This document concerns the cupin domain-containing protein from Halobacteria.

Target: MEKVDLQEDGRGPSISPADVYNRLSKPLGTEDLAINYAELEPGGQLGMDYHRHRDQEELFVVTSGTVTFETETGEVAVGENEAIRFAPDEFQLAHNADDERATLLALGAPRGSREIQYQRNCPTCGEETLQELELNRETGVFEGICTECGEVAVEVEPS
Starting binder, a nanobody (VHH) numbered sequentially: QVQLVESGGGLVQAGGSLRLSCAASGFPVNSANTYWYRQAPGKEREWVAAIRSSRNPIEYADSVKGRFTISRDNAKNTVYLQMNSLKPEDTAVYYCYVIYSSTYWGQGTQVTVSA

This is the structural model for those sequences.
Amino acid sequence: MEKVDLQEDGRGPSISPADVYNRLSKPLGTEDLAINYAELEPGGQLGMDYHRHRDQEELFVVTSGTVTFETETGEVAVGENEAIRFAPDEFQLAHNADDERATLLALGAPRGSREIQYQRNCPTCGEETLQELELNRETGVFEGICTECGEVAVEVEPS
Amino acid sequence: QVQLVESGGGLVQAGGSLRLSCAASGFPVNSANTYWYRQAPGKEREWVAAIRSSRNPIEYADSVKGRFTISRDNAKNTVYLQMNSLKPEDTAVYYCYVIYSSTYWGQGTQVTVSA
């Protein structure tokens, strides 16, 4: 059995723009699920943009404050002691639209996700398109590839 | 390379107006999420407004709702913050913050609201 401190363990660089994003799967030794701890100051957001995981379900448990999820059917506020689940293929973006800091656990199953799509403006097409997140094996950089025109719409860097 | 340049700050009397600009280069502003933050002396940085590329592109902090308007001009690649009915409590350095390929901060522009 493994025990972690949510606030102290799993620190490091990530592609999440959250104020705190601790990846707990490795120190816990989980094999079948991902688990992360995050903190969002007012205005903060968890993912880089509006996206879906085609190969992973996600569960979010809010431990303090309120997290607002942009969804295909509108915004959903999730407060302390509440949870929300996204099935594979469901779009979401978690952010803090309140005046207080929020904290949450983010879970995913299976543990890895390799089929991530963003819905954002493609600079080449000049409109919103679906963009596949792919690793460029020659450069080692993740790229958002526009499904309409095939161009690289964005290169994604951990921070 | 990504660059953010804020401008439009200054000194204004209470009840007055200012428009801040965040001119971006190296990426198209309509493909990014752009935020205004502010920091008053001795206080923590606080979020003010957001304009996102998603389906719900615009949000405001409660303290500025009805007084501030965020907007985007894609032709000029610039995000604006129109600040009306300014109060002394709005005195702060205002920062442009962008989420695109990574996270980016501007240098800040000073807003001072005199009583």

Everything said here about structure and binding comes from computational prediction, not from laboratory measurement.

## Design 1: N30W + R55Y + S102Y

The reference was the starting design. In its CDR1, Asn30 hydrogen-bonded to the target's Asn121 and packed against it. Arg55, in CDR2, bonded to the target's Tyr50 and to the backbone of Glu72, and lay against both residues. Ser102, in CDR3, made only slight contact with the target. All three became tyrosine or tryptophan.

Predicted affinity of the binder for the target following N30W + R55Y + S102Y, with the starting design as reference, decreased sharply. The model did not settle on a trustworthy arrangement, so there were no new contacts to read and no way to tell which mutation did the harm. The reference stayed as it was.

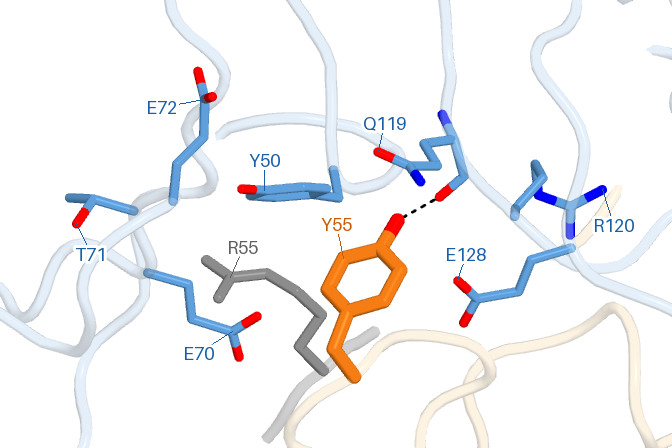
Close-up of R55Y, with the old side chain in gray, the new one in orange and target residues including Tyr50, Glu70, Glu72 and Glu128 in blue. These views use one predicted model apiece and draw its polar contacts as dashes; some don't hold up in repeat predictions, and the text doesn't count them.

## Design 2: I99V + Y100S

Both mutations fell in CDR3. In the starting design, Ile99 packed against the target's Pro17, Gln45 and Met48, while Tyr100 lay on Val154 and hydrogen-bonded to the backbone of Ala153.

The I99V + Y100S variant of this binder was predicted to be a much weaker binder than the reference. Again the predicted placement was too uncertain to interpret. Both replacements are smaller than the originals, serine much smaller than tyrosine, so lost contact surface is a plausible reason. The two effects cannot be separated, and the starting design remained the reference.

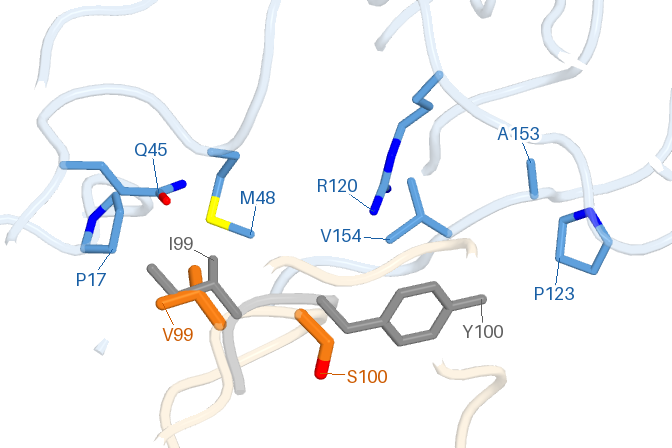
Close-up of I99V and Y100S, with the target's Pro17, Gln45, Met48, Ala153 and Val154 among the residues drawn.

## Design 3: Y35H

Tyr35 sat in CDR1 and hydrogen-bonded to the target's Gln45. Histidine is a smaller ring that can still form hydrogen bonds.

Entry — Y35H, binder against the target: a predicted improvement on the reference. His35 gave up the bond to Gln45 and packed against the target's Gly43 instead. The smaller ring may simply have suited the space beside a glycine. Y35H was carried forward into the new reference.

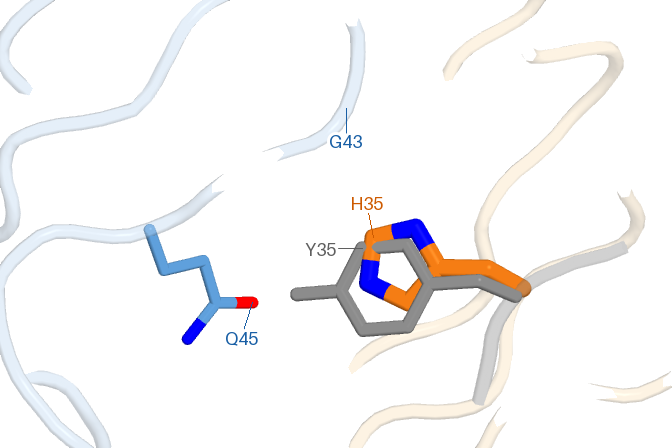
Close-up of Y35H beside the target's Gly43 and Gln45.

## Design 4: N33H + E59N + Y97G

Asn33, in CDR1, hydrogen-bonded to the target's Gln45. Glu59, in CDR2, bonded to His95 but also sat near Glu75, a residue of the same charge. Tyr97, just before CDR3's main contacts, touched Pro17 lightly.

Engineered into the reference, the N33H + E59N + Y97G mutations were predicted to loosen binding to the target. His33 itself looked busy: it packed on Gln45 and Asp49 and hydrogen-bonded to Asp49 and to the backbone of Met48. Asn59 kept only faint contacts, and Gly97 had none that lasted. Elsewhere, the binder's Pro28, Asn30 and Ser31 lost contacts with Pro123 and Asn121. Those losses may have outweighed the gains at position 33, but the mutations were not tested apart. The reference was unchanged.

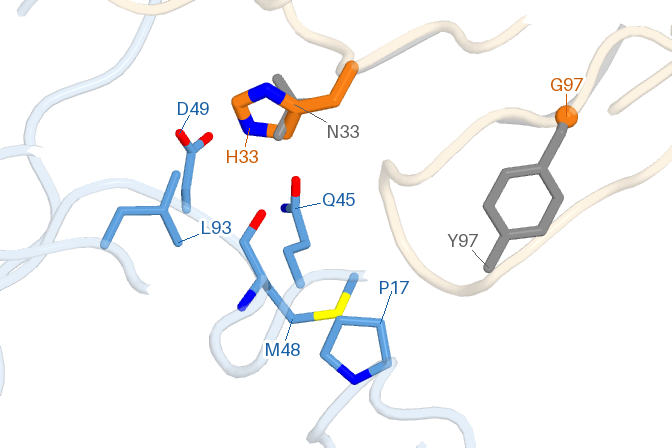
Close-up of N33H and Y97G, with the target's Pro17, Gln45, Met48, Asp49 and Leu93.

## Design 5: N33S

Here position 33 was changed alone. Asn33 still hydrogen-bonded to the target's Gln45 in the reference, and serine is a smaller polar residue.

N33S was expected to leave binding about as it was. Ser33 formed a hydrogen bond to the same Gln45, which probably explains the even result. The mutation was not carried forward.

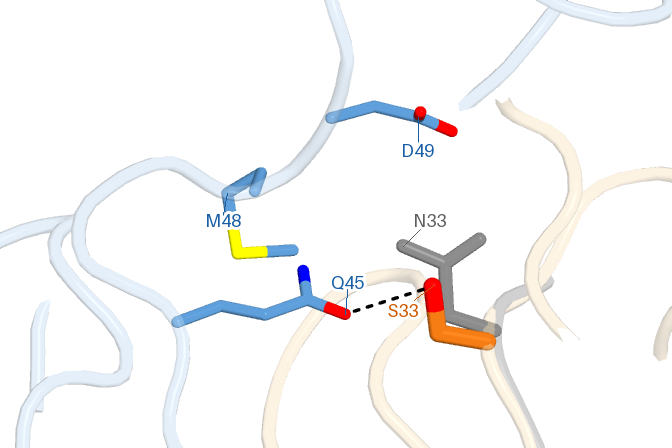
Close-up of N33S near the target's Gln45, Met48 and Asp49.

## Design 6: S54R

Ser54, in CDR2, packed on the target's Tyr50 and hydrogen-bonded to Glu70. Arginine put a long, positively charged side chain in its place.

Annotation for the binder: S54R was predicted to make it bind the target better. Arg54 formed salt bridges with Glu70 and Glu128 while still packing on Tyr50. Some CDR1 bonds to Asn121 disappeared, as did Ser53's bond to Asp49. The likely reason for the net gain is opposite charge: a positive residue now faced two negative ones. S54R joined Y35H in the reference.

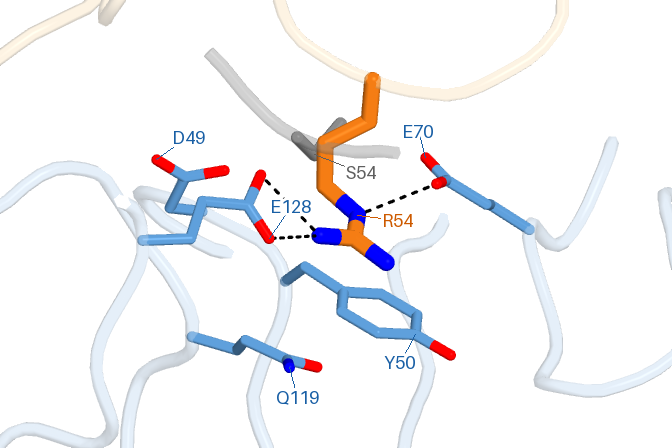
Close-up of S54R with the target's Asp49, Tyr50, Glu70, Gln119 and Glu128.

## Design 7: T103I

Thr103, in CDR3, packed on the target's Pro17. Isoleucine is greasier and slightly larger.

Predicted affinity of the binder for the target following T103I, with the Y35H + S54R design as reference, decreased. Ile103 still packed on Pro17, and neighboring Ile99 gained contact with Met48. However, His35 lost a hydrogen bond to the backbone of Gly43, and Arg54 no longer packed on Glu70. Those distant losses may have contributed, but the local contacts did not explain the result. The reference stood.

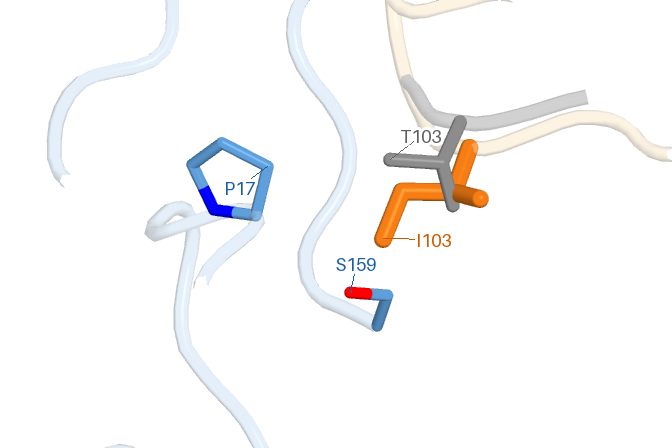
Close-up of T103I with the target's Pro17 and Ser159.

## Design 8: N33E + R55L + S102G

Asn33 hydrogen-bonded to the target's Gln45. Arg55 now bonded to the backbones of Thr71 and Glu72 and packed on Glu72. Ser102 grazed Met48.

The N33E + R55L + S102G variant of this binder was predicted to be a much weaker binder than the reference. No reliable arrangement emerged, so the new contacts are unknown. One plausible factor is that leucine's side chain cannot form the hydrogen bonds that Arg55 had made, though the other two mutations may share the blame. None was kept.

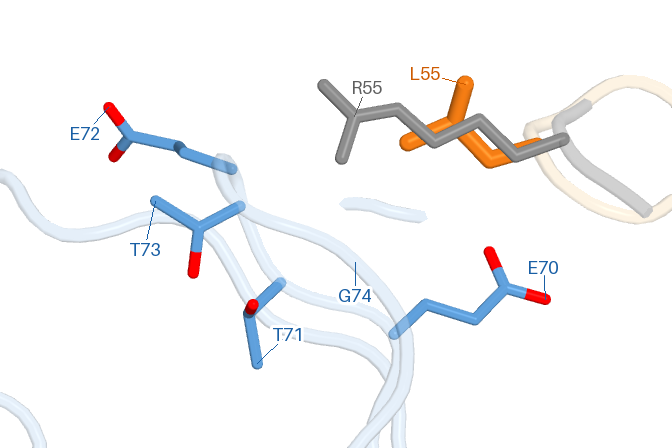
Close-up of R55L with the target's Glu70, Thr71, Glu72, Thr73 and Gly74.

## Design 9: T34I + R55Q

Thr34, in CDR1, had no lasting contact with the target. Arg55 held the backbones of Thr71 and Glu72, as before. Glutamine is uncharged but polar.

Entry — T34I + R55Q, binder against the target: a predicted improvement on the reference. Gln55 hydrogen-bonded to the backbones of Thr71 and Glu75 and packed on Gly74, while Ile34 still did not touch the target. Around them, Arg52 gained a salt bridge with Glu70 and Arg54 gained one with Asp49, though Tyr100 let go of Val154. Glutamine's ability to keep hydrogen bonding probably helped, but the share due to T34I is unknown. Both mutations entered the reference.

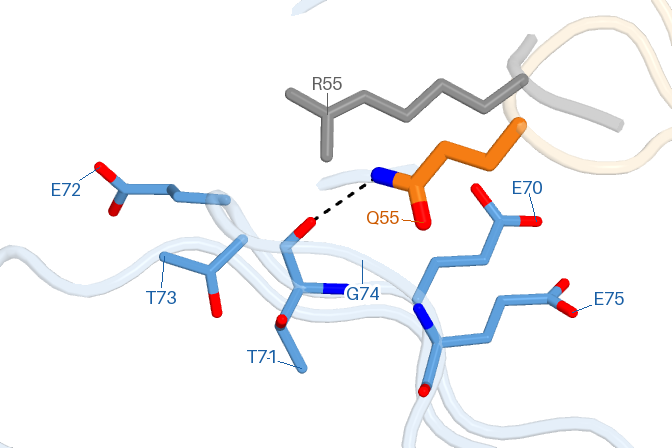
Close-up of R55Q with the target's Glu70, Thr71, Glu72, Thr73, Gly74 and Glu75.

## Design 10: S31V + R54S + N56G

Ser31, in CDR1, packed on the target's Asn121. In CDR2, Arg54 made salt bridges with Asp49 and Glu128, packed on Tyr50 and bonded to the backbone of Gln119. Asn56 brushed Glu75.

Engineered into the reference, the S31V + R54S + N56G mutations were predicted to loosen binding to the target markedly. Val31 packed on Asn121 and Pro123, but Ser54 kept only a hydrogen bond to Glu70, and Gly56 offered little. Gln55 also lost its bond to Thr71. The missing salt bridges at position 54 are a likely cause, though not an isolated one. The reference did not change.

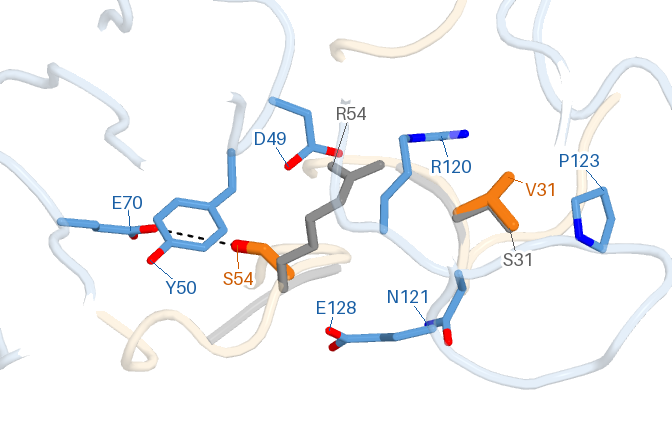
Close-up of S31V and R54S, the old binder laid onto the new pose, with target residues including Asp49, Glu70, Asn121, Pro123 and Glu128.

## Design 11: S31G + R54G + N56T

The same three positions were changed again, from the same reference contacts: Ser31 on Asn121, Arg54 on Asp49, Glu128, Tyr50 and Gln119, and Asn56 lightly on Glu75.

S31G + R54G + N56T was expected to weaken binding severely. Thr56 gained a hydrogen bond to Glu70, yet Gly31 and Gly54 had only traces of contact. Arg52 also lost its salt bridge with Glu70. Glycine has no side chain to replace arginine's charge, which probably mattered, but the mutations came together. The reference held.

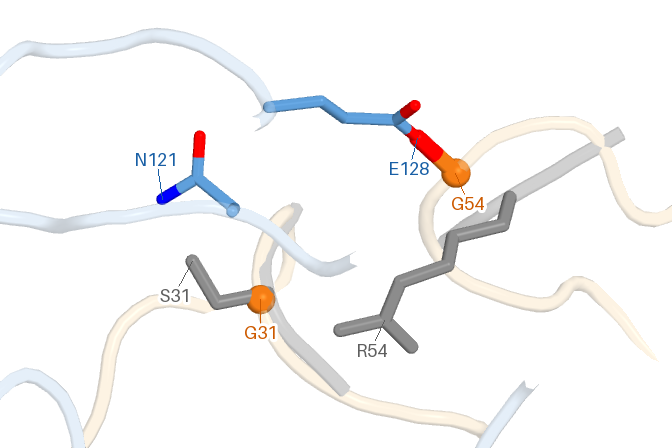
Close-up of S31G and R54G, the old binder laid onto the new pose, with the target's Asn121 and Glu128.

## Design 12: R54K

This design changed Arg54 alone, keeping its positive charge but using lysine's different end group. Arg54's partners were still Asp49, Glu128, Tyr50 and the backbone of Gln119.

Annotation for the binder: R54K was predicted to make it bind the target much worse. Lys54 packed on Tyr50 and Glu70 but made neither salt bridge, and the bond to Gln119 was gone. Gln55 lost its contacts with Thr71 and Gly74 too. Positive charge alone was apparently not enough here. The reference kept Arg54.

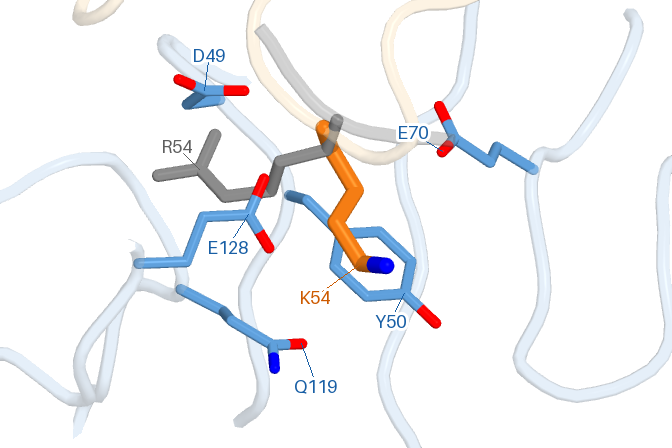
Close-up of R54K, the old binder laid onto the new pose, with the target's Asp49, Tyr50, Glu70, Gln119 and Glu128.

## Design 13: P57R + E59Y + S101E

Pro57, in CDR2, had no lasting target contact. Glu59 packed on Ala97 but sat close to the like-charged Glu75. Ser101, in CDR3, had only light contacts, mostly around Val154 to Glu157.

Predicted affinity of the binder for the target following P57R + E59Y + S101E, with the design 9 binder as reference, increased. Arg57 packed on Glu75 and formed a salt bridge with it. Tyr59 hydrogen-bonded to Glu75 and packed on Glu75, His95 and Ala97. Glu101 still made only light contacts. Putting a positive charge beside Glu75 is a likely part of the gain, though no mutation was tested alone. All three were carried forward.

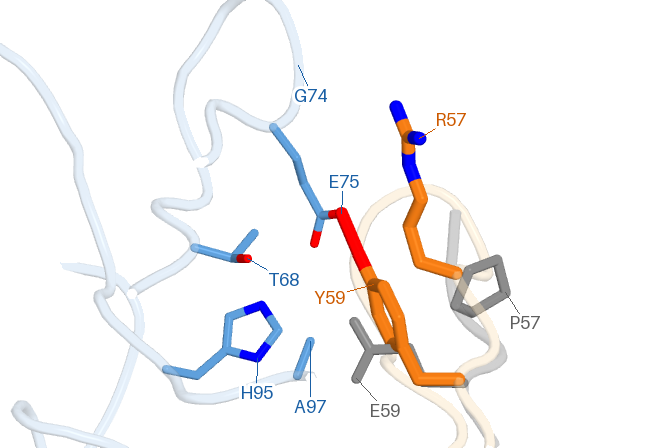
Close-up of P57R and E59Y with the target's Thr68, Gly74, Glu75, His95 and Ala97.

## Design 14: R52S

Arg52, in CDR2, hydrogen-bonded to the target's Gln45, formed a salt bridge with Glu70 and packed on His95.

The R52S variant of this binder was predicted to be a much weaker binder than the reference. Ser52 had only a trace of contact with Glu70, and His35 lost its bond to the backbone of Gly43. Serine is short and uncharged, so it probably could not replace arginine's contacts. Arg52 stayed in the reference.

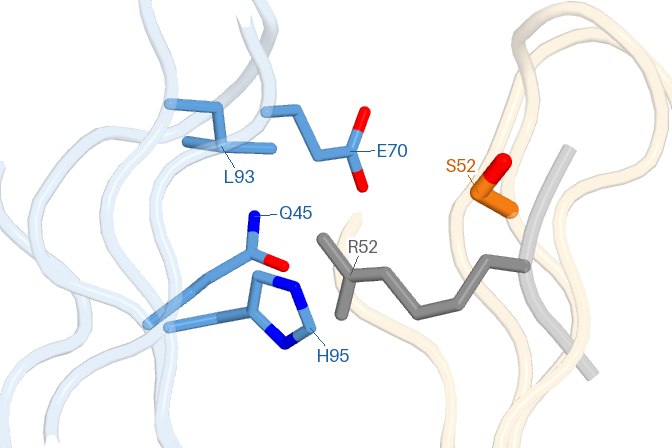
Close-up of R52S with the target's Gln45, Glu70, Leu93 and His95.

## Design 15: S31G

Ser31 packed on the target's Asn121. Glycine removed its side chain, this time with no other change.

Entry — S31G, binder against the target: essentially no predicted change from the reference. Gly31 had no lasting contact, which suggests that Ser31's packing contributed little. The mutation was not adopted.

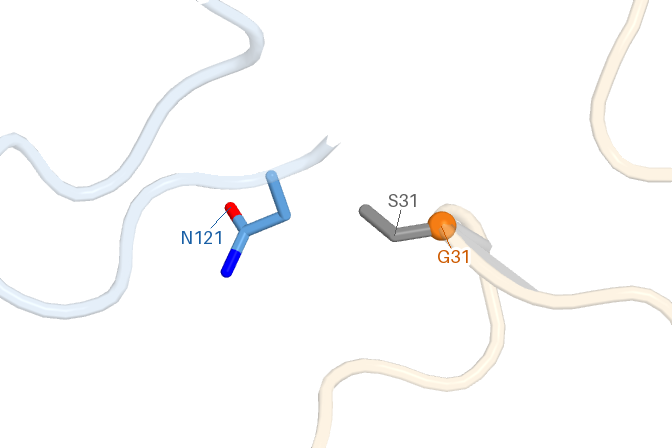
Close-up of S31G beside the target's Asn121.

## The final design

The best design overall was the one from design 13, carrying Y35H, T34I, S54R, R55Q, P57R, E59Y and S101E. It was predicted to bind far better than the starting design, and its modelled interface was confident.

Final binder: QVQLVESGGGLVQAGGSLRLSCAASGFPVNSANIHWYRQAPGKEREWVAAIRSRQNRIYYADSVKGRFTISRDNAKNTVYLQMNSLKPEDTAVYYCYVIYESTYWGQGTQVTVSA

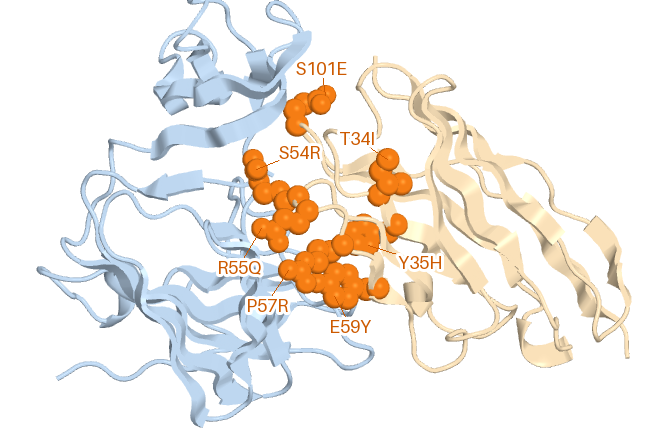
The whole final complex, with the target in pale blue, the binder in pale orange and side chains that differ from the start as orange spheres.

## What this target wants from a binder

The predictions favored a CDR2 that answers the target's acidic residues. Arginine at 52 was the clearest need: it engaged Glu70, Gln45 and His95, and serine alone cost a great deal. Arginine at 54 was just as clear. It improved on serine, and even lysine was a large step back. In the final model it reached Glu128, Tyr50 and the backbone of Gln119.

At 55, a polar side chain that can hydrogen-bond to the strand around Thr71 looked suitable. Leucine and tyrosine there appeared only in failed combinations. Arginine at 57 and tyrosine at 59 are promising around Glu75, but they arrived together with S101E.

In CDR1, histidine at 35 beside Gly43 was favored over tyrosine. Position 33 tolerated a small polar residue, and position 31 tolerated glycine. In CDR3, keeping Ile99, Tyr100 and Thr103 was the safer choice: isoleucine at 103 was predicted to hurt, while the smaller residues at 99 and 100 were tested only as a pair.

The main things to avoid, on these predictions, are trimming the arginines at 52 and 54 and assuming that any positive charge will do at 54.